# Editing a minibinder against an ABM domain-containing protein

The target is a bacterial ABM domain-containing protein.

Target sequence: MAELNAHSDRMVFIVNCKVKDTESFKTWTKDRAAKYVYDLKETNSISYEWHISEDGTEATLIEAFVDSDSMMVRLANHGASPLAAEVHDHVEMTSVLVLGNAKQDAIEALSAWGATFHSHHAGYNREIVGPR

Starting binder sequence: MPIDLPELKKILEELKARVSDPAMKSLFSQLLRIASEAEKGGDDFSEEEIFRIFAELARRRGIEVPERKYTPREILSMIVSYIIFLYVELREDQ

Co-folded model of the target and the binder:
Amino acid sequence: MAELNAHSDRMVFIVNCKVKDTESFKTWTKDRAAKYVYDLKETNSISYEWHISEDGTEATLIEAFVDSDSMMVRLANHGASPLAAEVHDHVEMTSVLVLGNAKQDAIEALSAWGATFHSHHAGYNREIVGPR
Amino acid sequence: MPIDLPELKKILEELKARVSDPAMKSLFSQLLRIASEAEKGGDDFSEEEIFRIFAELARRRGIEVPERKYTPREILSMIVSYIIFLYVELREDQ
């Protein structure tokens, strides 16, 4: 239910990147990375979406999860996957931002990437299922 | 994006304390030394040494490493990704 200013356990993980080669990045993200993650069928991962700048030189990955533990499962599965190495063929990560009420274990683990953390404060979320 | 080396060292110390396998303890000790060297602001640590450590970590998980030369910073980022996996795995065993 989407009540105004309700407590939220939802996590959002945002990675900004420089793109190394625009065409290989577009192919890899669409045909390899997104498909690989999608096929894992991670129950509590809400979304995994790559966004690209107009000139194709910058990108943002945004992921959403039902809670902090679900975010950690996704990140652990990334670390144990071939994508952990492959991603460096295509991007240079420039910032990591974590939004939501992250648990201490997530803060400890993600601080190694120099992540910035902002806690949930206010608002609402009315989930939108698919684009129209 | 700079890796936060002090925070990485905290994780490595925790992992080293929790594992009993001497080979894993040795890998974490080597990573702690590399993180300390990187804190001095240099890239003068050996690419060969860092790659060897990453290759051993990947081998233990059956992860195929693509054929290409990685920068020391890329290798360290891959190691951080793997360390997050270990961190989650070890906490689930408590």

All structures and binding outcomes described here are computed predictions, not laboratory measurements.

## Trial 1

Q: What does V80->W do in the binder's fourth helix?

A: Predicted affinity is lower, so the starting design remains the reference. Valine rests against target A112 and W113. Tryptophan also reaches target L110 and A109, hydrogen bonding to the latter's backbone. However, binder I84 loses target W113, and binder M1 loses its backbone hydrogen bond to target M93. The large ring may make its contacts at the expense of others.

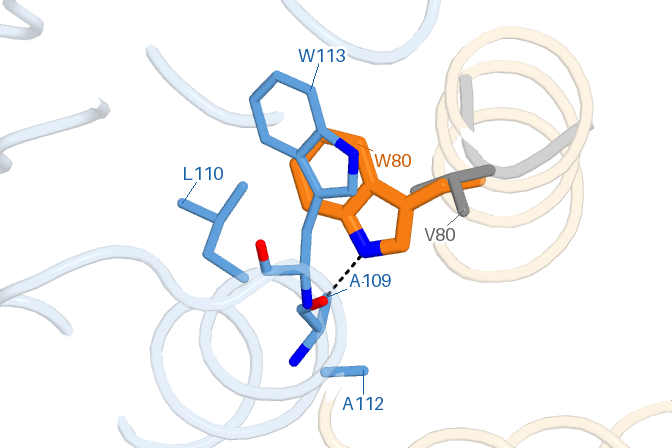
V80->W beside target A109, L110, A112 and W113, with the old side chain gray, the new one orange and target residues blue. Dashes in these pictures mark polar contacts in a single prediction; some don't hold up in repeat predictions, and the text doesn't count them.

## Trial 2

Q: How does a smaller ring, V80->F, compare?

A: It ranks worse than the reference and is dropped. Phenylalanine meets target A112 and W113 just as valine does, so the contacts show no clear cause. Both aromatic results together suggest that this position prefers a compact side chain.

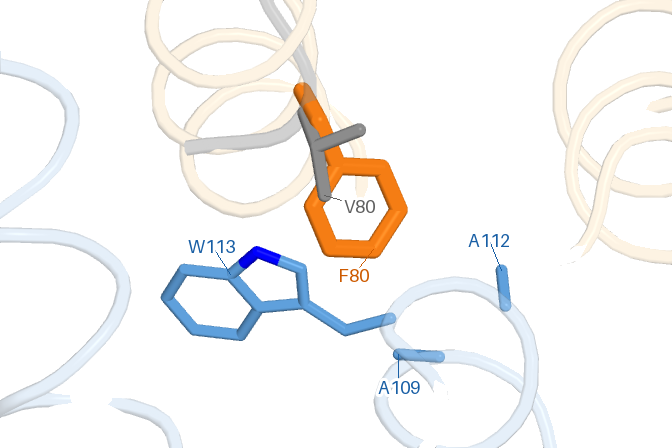
V80->F with target A109, A112 and W113.

## Trial 3

Q: What happens with P2->S/E7->R, near the binder's N-terminus?

A: Predicted binding is about the same, and the reference stays. Serine, like proline, only grazes target W113 and G114. Binder position 7 lies against the uncharged target S111 with either side chain, which may be why the charge reversal is tolerated.

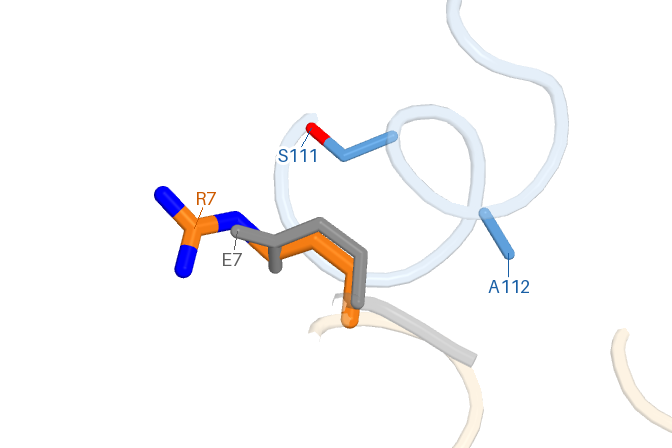
E7->R with target S111 and A112.

## Trial 4

Q: How does the binder respond to L8->K/I84->S, in its first and fourth helices?

A: It ranks far worse, and both edits are discarded. In the reference, binder I84 sits against target L75 and W113, while binder L8 just brushes target A112. The edited binder cannot be placed reliably on the target. A small polar serine could leave that hydrophobic patch uncovered, but the new lysine may also be responsible.

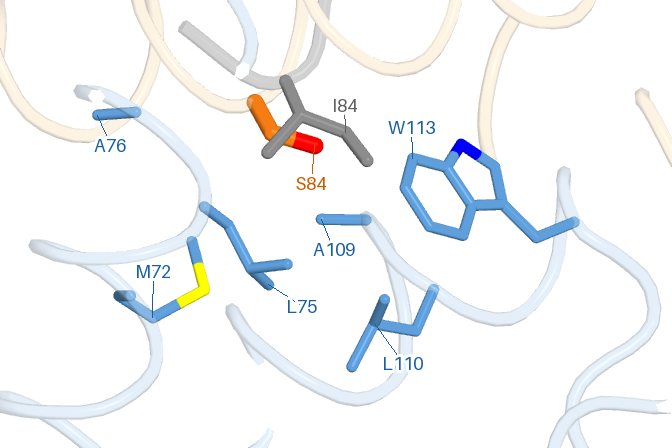
I84->S with target M72, L75, A76, A109, L110 and W113.

## Trial 5

Q: What comes of removing a fourth-helix side chain with S81->G?

A: Predicted affinity hardly moves, so serine stays. It has only glancing contact with target H78, G79, A84 and W113, and glycine is similarly loose against target L75, G79 and W113. Gains and losses elsewhere may offset one another.

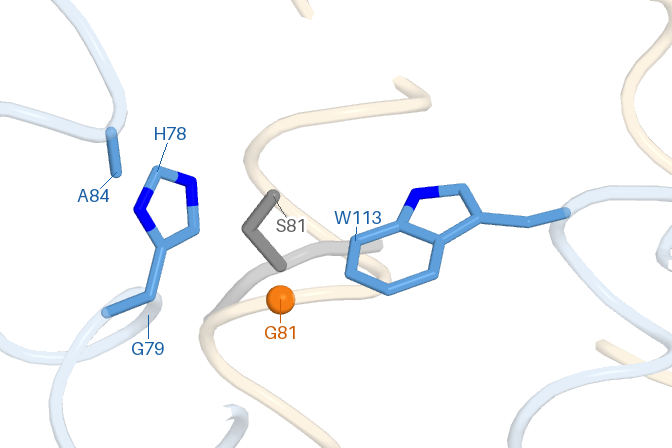
S81->G with target H78, G79, A84 and W113.

## Trial 6

Q: What is the effect of M1->F/E74->I?

A: The design ranks about level with the reference and is not adopted. At the binder's tip, phenylalanine keeps most of methionine's contacts, including the backbone hydrogen bond to target M93. In the fourth helix, isoleucine still touches target H88 but cannot form glutamate's salt bridge to target K20. Binder K69 and Y70 engage target D89 as binder R68 loses its bridge there, which may compensate.

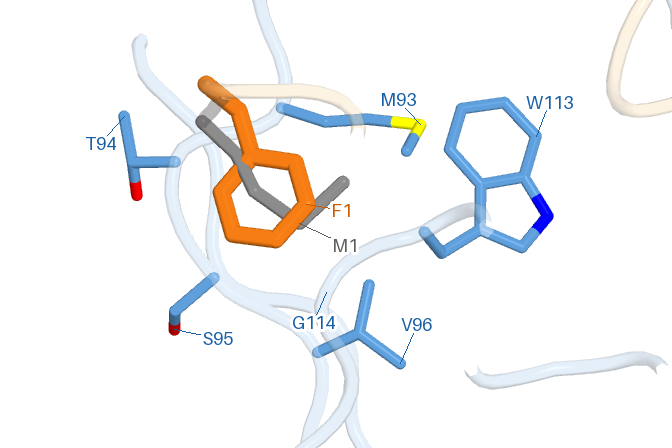
M1->F with target M93, T94, S95, V96, W113 and G114.

## Trial 7

Q: What about M1->Y on its own?

A: Predicted binding is essentially unchanged, and methionine stays. Tyrosine lies along target M93, T94, S95 and W113, without methionine's contact to target V96 or its backbone hydrogen bond. This end of the binder appears to accept several large side chains.

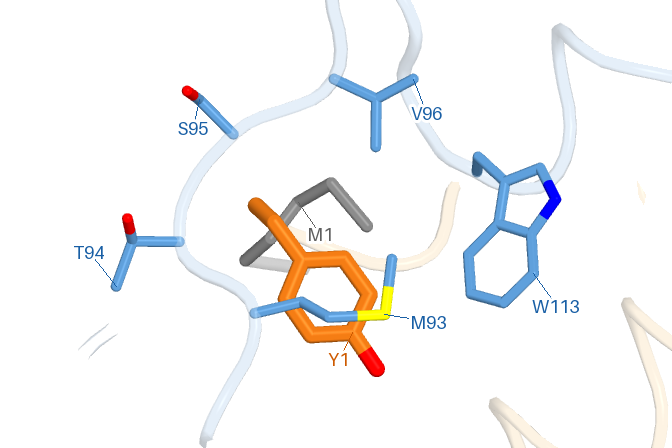
M1->Y with target M93, T94, S95, V96 and W113.

## Trial 8

Q: How do the loop edits D4->N/I63->T fare?

A: The design is predicted to bind better and becomes the reference. Asparagine keeps aspartate's backbone hydrogen bond to target A112 while removing a negative charge. Threonine gives up isoleucine's steady contact with target A80.

Elsewhere, target D89 gains a salt bridge from binder K69 and a hydrogen bond from binder Y70. These may help, although they also appear in trial 6 without a net benefit. Neither edit can be credited alone.

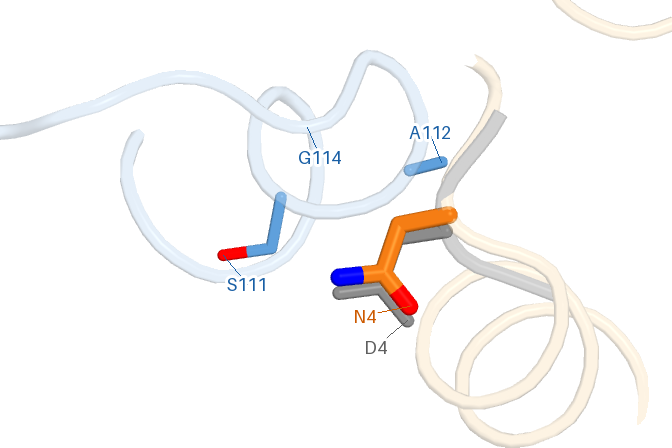
D4->N with target S111, A112 and G114.

## Trial 9

Q: What does V80->I do in the fourth helix?

A: It ranks about the same, so valine stays. In this reference, valine contacts target W113, and isoleucine reaches target A112 as well. Binder Y87 and R91 lose some packing against target E108 and D105, respectively. A little extra aliphatic bulk seems tolerable where an aromatic ring is not.

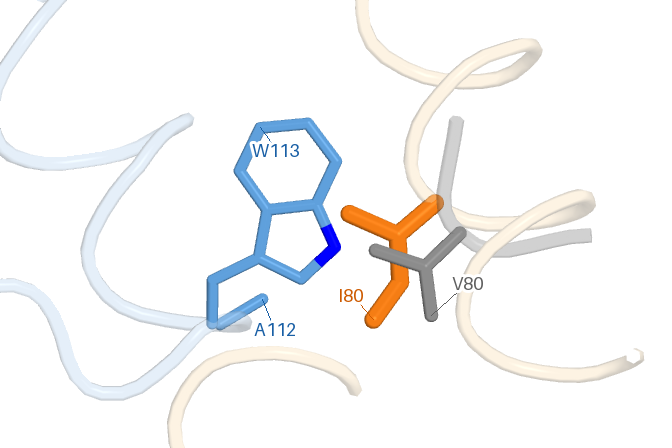
V80->I with target A112 and W113.

## Trial 10

Q: What follows from L8->A/I84->E?

A: Predicted binding is far weaker, and the reference holds. Before the edits, binder L8 contacts target A112, and binder I84 contacts target A109 and W113. Afterward, no dependable bound arrangement emerges. Burying a charged glutamate against nonpolar groups is probably costly, but, as in trial 4, the loss of L8 could contribute too.

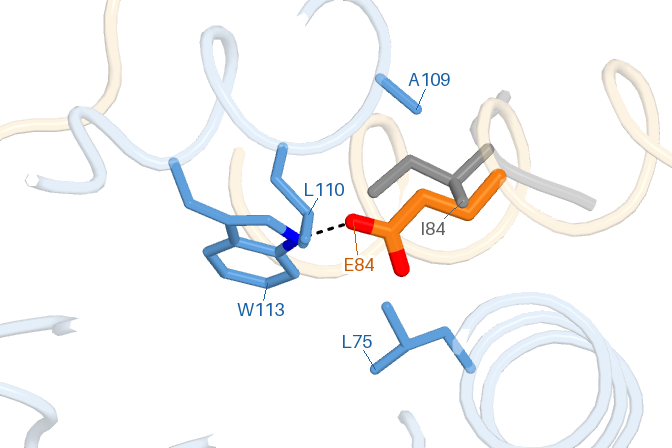
I84->E with target L75, A109, L110 and W113.

## Trial 11

Q: Where does P66->V/K69->R/I84->V rank?

A: It ranks worse, and none of the edits is kept. The loop positions keep their roles: binder 66 skims target A85, and binder 69 forms a salt bridge with target D89. At binder 84, the shorter valine retains target A109 but no longer reaches target W113. That loss is the likeliest cause, though the edit is not tested alone.

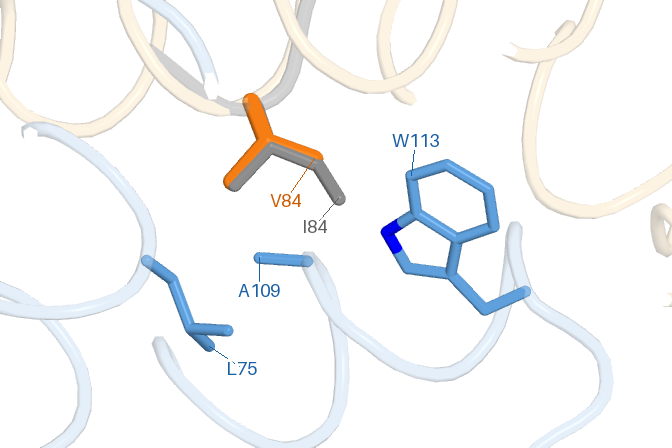
I84->V with target L75, A109 and W113.

## Trial 12

Q: What happens when F85->V removes a ring from the fourth helix?

A: Predicted affinity is similar, and the reference is unchanged. Phenylalanine lies on target A76 and A80. Valine covers both and adds target G79, while binder I84 loses target A109. This patch of small target residues apparently does not need an aromatic partner.

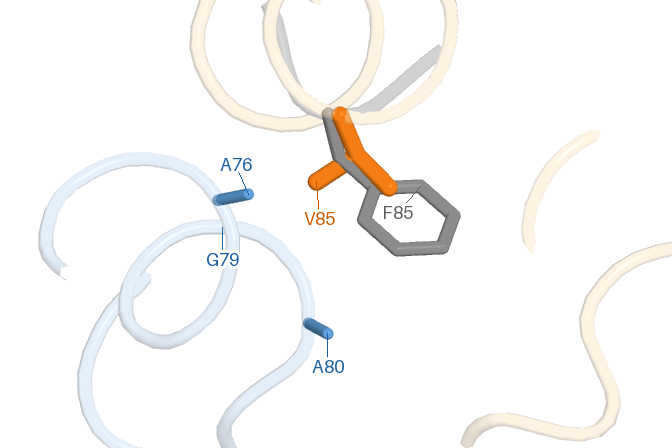
F85->V with target A76, G79 and A80.

## Trial 13

Q: What does Y70->E do in the loop before the fourth helix?

A: Predicted affinity is far lower, so tyrosine stays. It nestles against target H88 and D89 and hydrogen bonds to D89. Glutamate loses these contacts and brings a negative charge close to that aspartate, while binder E74 also loses target H88. This single edit accounts for the drop, probably through both lost contacts and charge repulsion.

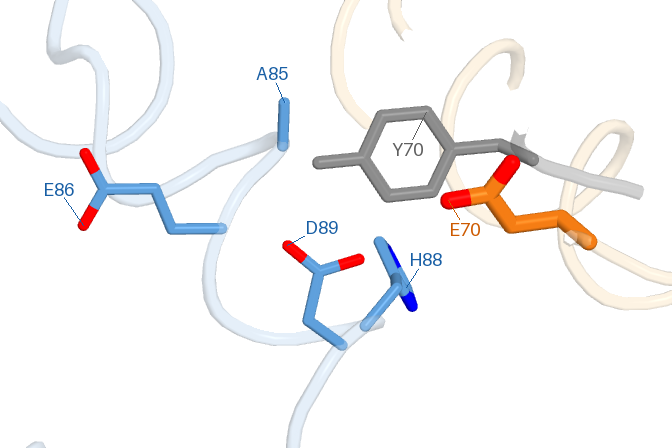
Y70->E with target A85, E86, H88 and D89.

## Trial 14

Q: How does R61->Q/E74->K/F85->Y, across the third and fourth helices, compare?

A: It is predicted to bind worse and is set aside. Glutamine loses only a faint contact with target G79, and tyrosine keeps phenylalanine's partners, target A76 and A80. Lysine, however, replaces the salt bridge to target K20 with neighboring positive charges.

Since losing that bridge is tolerated in trial 6, repulsion is a plausible cause. Binder Y70 also slips off target H88, and the edits' separate effects are unknown.

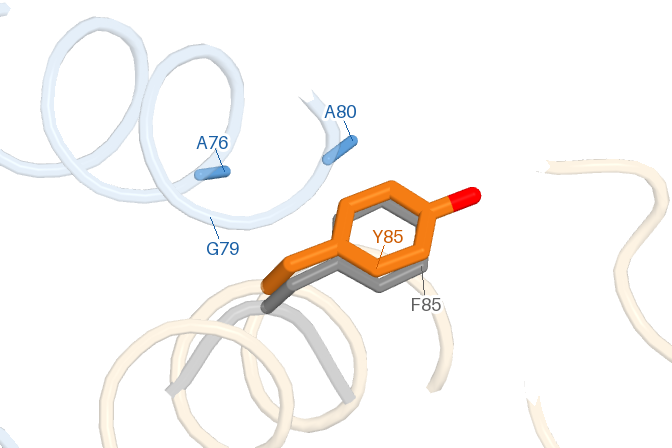
F85->Y with target A76, G79 and A80.

## Trial 15

Q: What is the result of I11->L in the first helix?

A: Predicted binding is stronger, making this the new reference. Isoleucine sits against target E108 and A109, whereas leucine only brushes A109. Binder Y87 also loses its packing against target E108. These contacts do not explain the gain. Leucine generally suits helices better than isoleucine, so the benefit might lie within the binder.

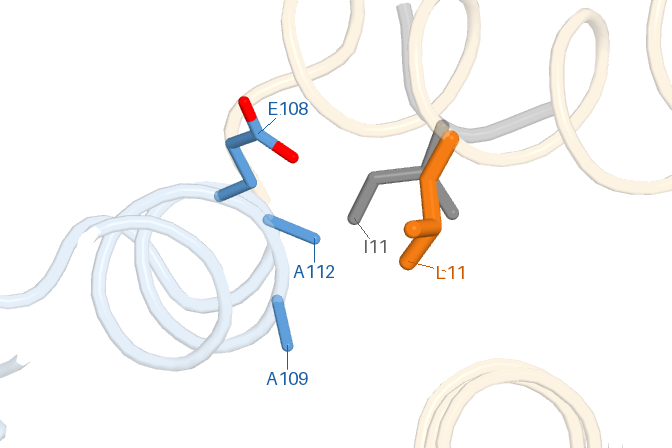
I11->L with target E108, A109 and A112.

## Trial 16

Q: What does the loop edit V65->I bring?

A: The ranking stays about the same, and the edit is not kept. Neither side chain makes lasting contact with the target, so the extra carbon probably has little to act on.

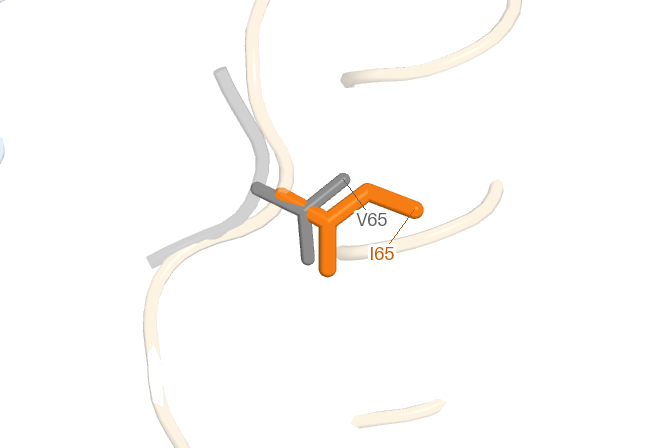
V65->I, with no target residue near enough to draw.

## Trial 17

Q: How does P2->V/I3->V/F45->Y, all in binder loops, turn out?

A: Predicted affinity is roughly equal, and the reference stays. Binder positions 2 and 3 go from light touches to firmer contact. V2 meets target M93, T94 and W113 and forms a backbone hydrogen bond with target G114, while binder V3 meets target W113. Binder M1 releases target M93 and V96, so the terminus seems to trade one grip for another. Binder position 45 has no steady target contact either way.

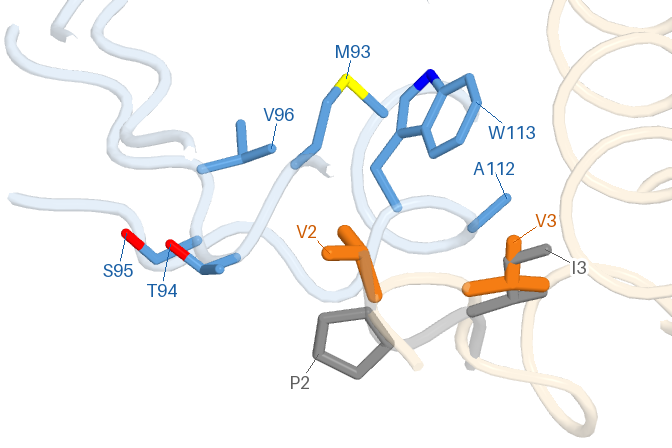
P2->V/I3->V with target M93, T94, S95, V96, A112 and W113.

## Trial 18

Q: What happens with E14->S/Y82->L/Y87->V, in the first and fourth helices?

A: Predicted affinity is higher, and this design becomes the reference. Binder E14 holds a negative charge near target E108, and serine replaces that pairing with a hydrogen bond. Binder position 82 only grazes target G79, before and after. At binder 87, valine keeps tyrosine's contacts with target M72, D105 and A109 but loses the hydrogen bond to target E108.

Relief of charge repulsion is an appealing explanation, though no edit is isolated and contacts also shift elsewhere.

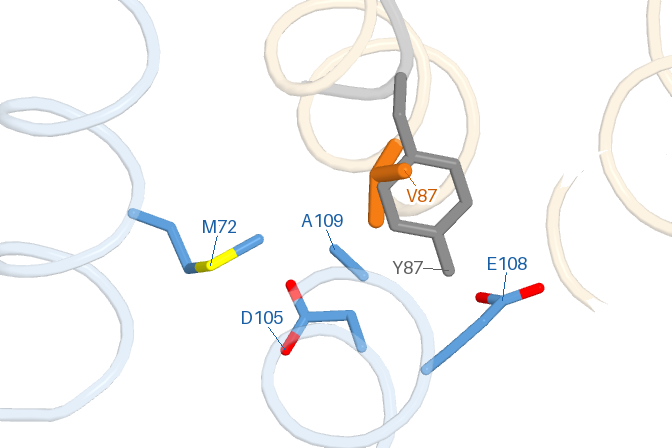
Y87->V with target M72, D105, E108 and A109.

## Trial 19

Q: How does V80->I behave on this reference?

A: Predicted binding is about the same, so valine is retained. Both side chains lie against target A112 and W113. As in trial 9, isoleucine appears to fit without offering an advantage.

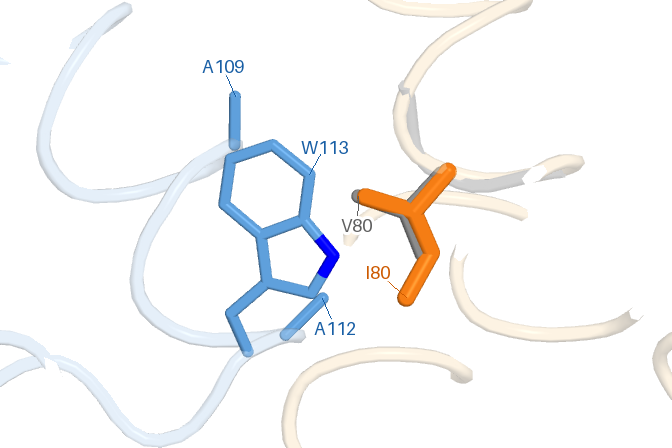
V80->I with target A109, A112 and W113.

## The final design and what the target wants

The best design comes from trial 18. It carries D4->N/I11->L/E14->S/I63->T/Y82->L/Y87->V, ranks far better than the start, and has a confidently predicted interface.

Final binder sequence: MPINLPELKKLLESLKARVSDPAMKSLFSQLLRIASEAEKGGDDFSEEEIFRIFAELARRRGTEVPERKYTPREILSMIVSLIIFLVVELREDQ

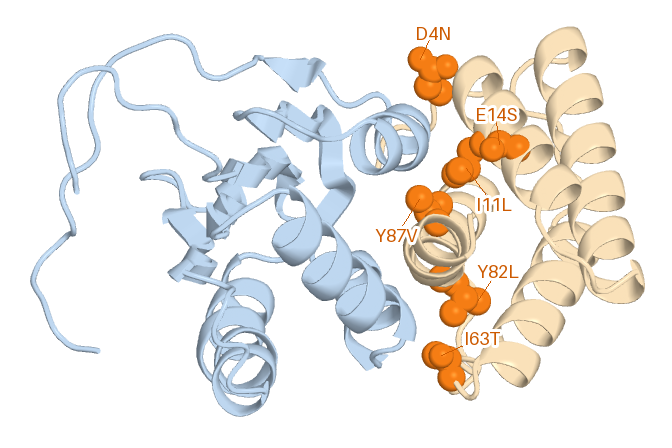
The whole final complex, with the target pale blue, the binder pale orange and side chains that differ from the start as orange spheres.

The predictions favor a hydrophobic face on the binder's fourth helix. Binder I84 covers target L75, A76 and W113, while binder V80 meets target A112 and W113. Binder V87 and V88 extend this face to target M72, and binder L8 adds contact with target A112 from the first helix. Position 80 suits valine or isoleucine, and aromatic rings there rank worse. Keeping both I84 and L8 is the safer choice: every design that changes I84 ranks worse, and far worse when it turns polar or charged and L8 changes too.

In the preceding loop, the predictions strongly favor tyrosine over glutamate at binder position 70, where it offers a ring to target H88 and a hydrogen bond to target D89. Binder R68, E74, R18 and R91 supply complementary charges to target D89, K20, E108 and the D69 and D105 pair, respectively. Binder position 11 does better with leucine than isoleucine, while the N-terminal tip and positions 81 and 85 tolerate the substitutions tried.

Finally, the predictions favor avoiding like charges across the interface. The clearest case is an acid at binder 70 beside target D89. Combined edits suggest the same for a positive charge at binder 74 beside target K20, and for an acid at binder 14 beside target E108, where the best design places a small, neutral hydrogen-bonding side chain.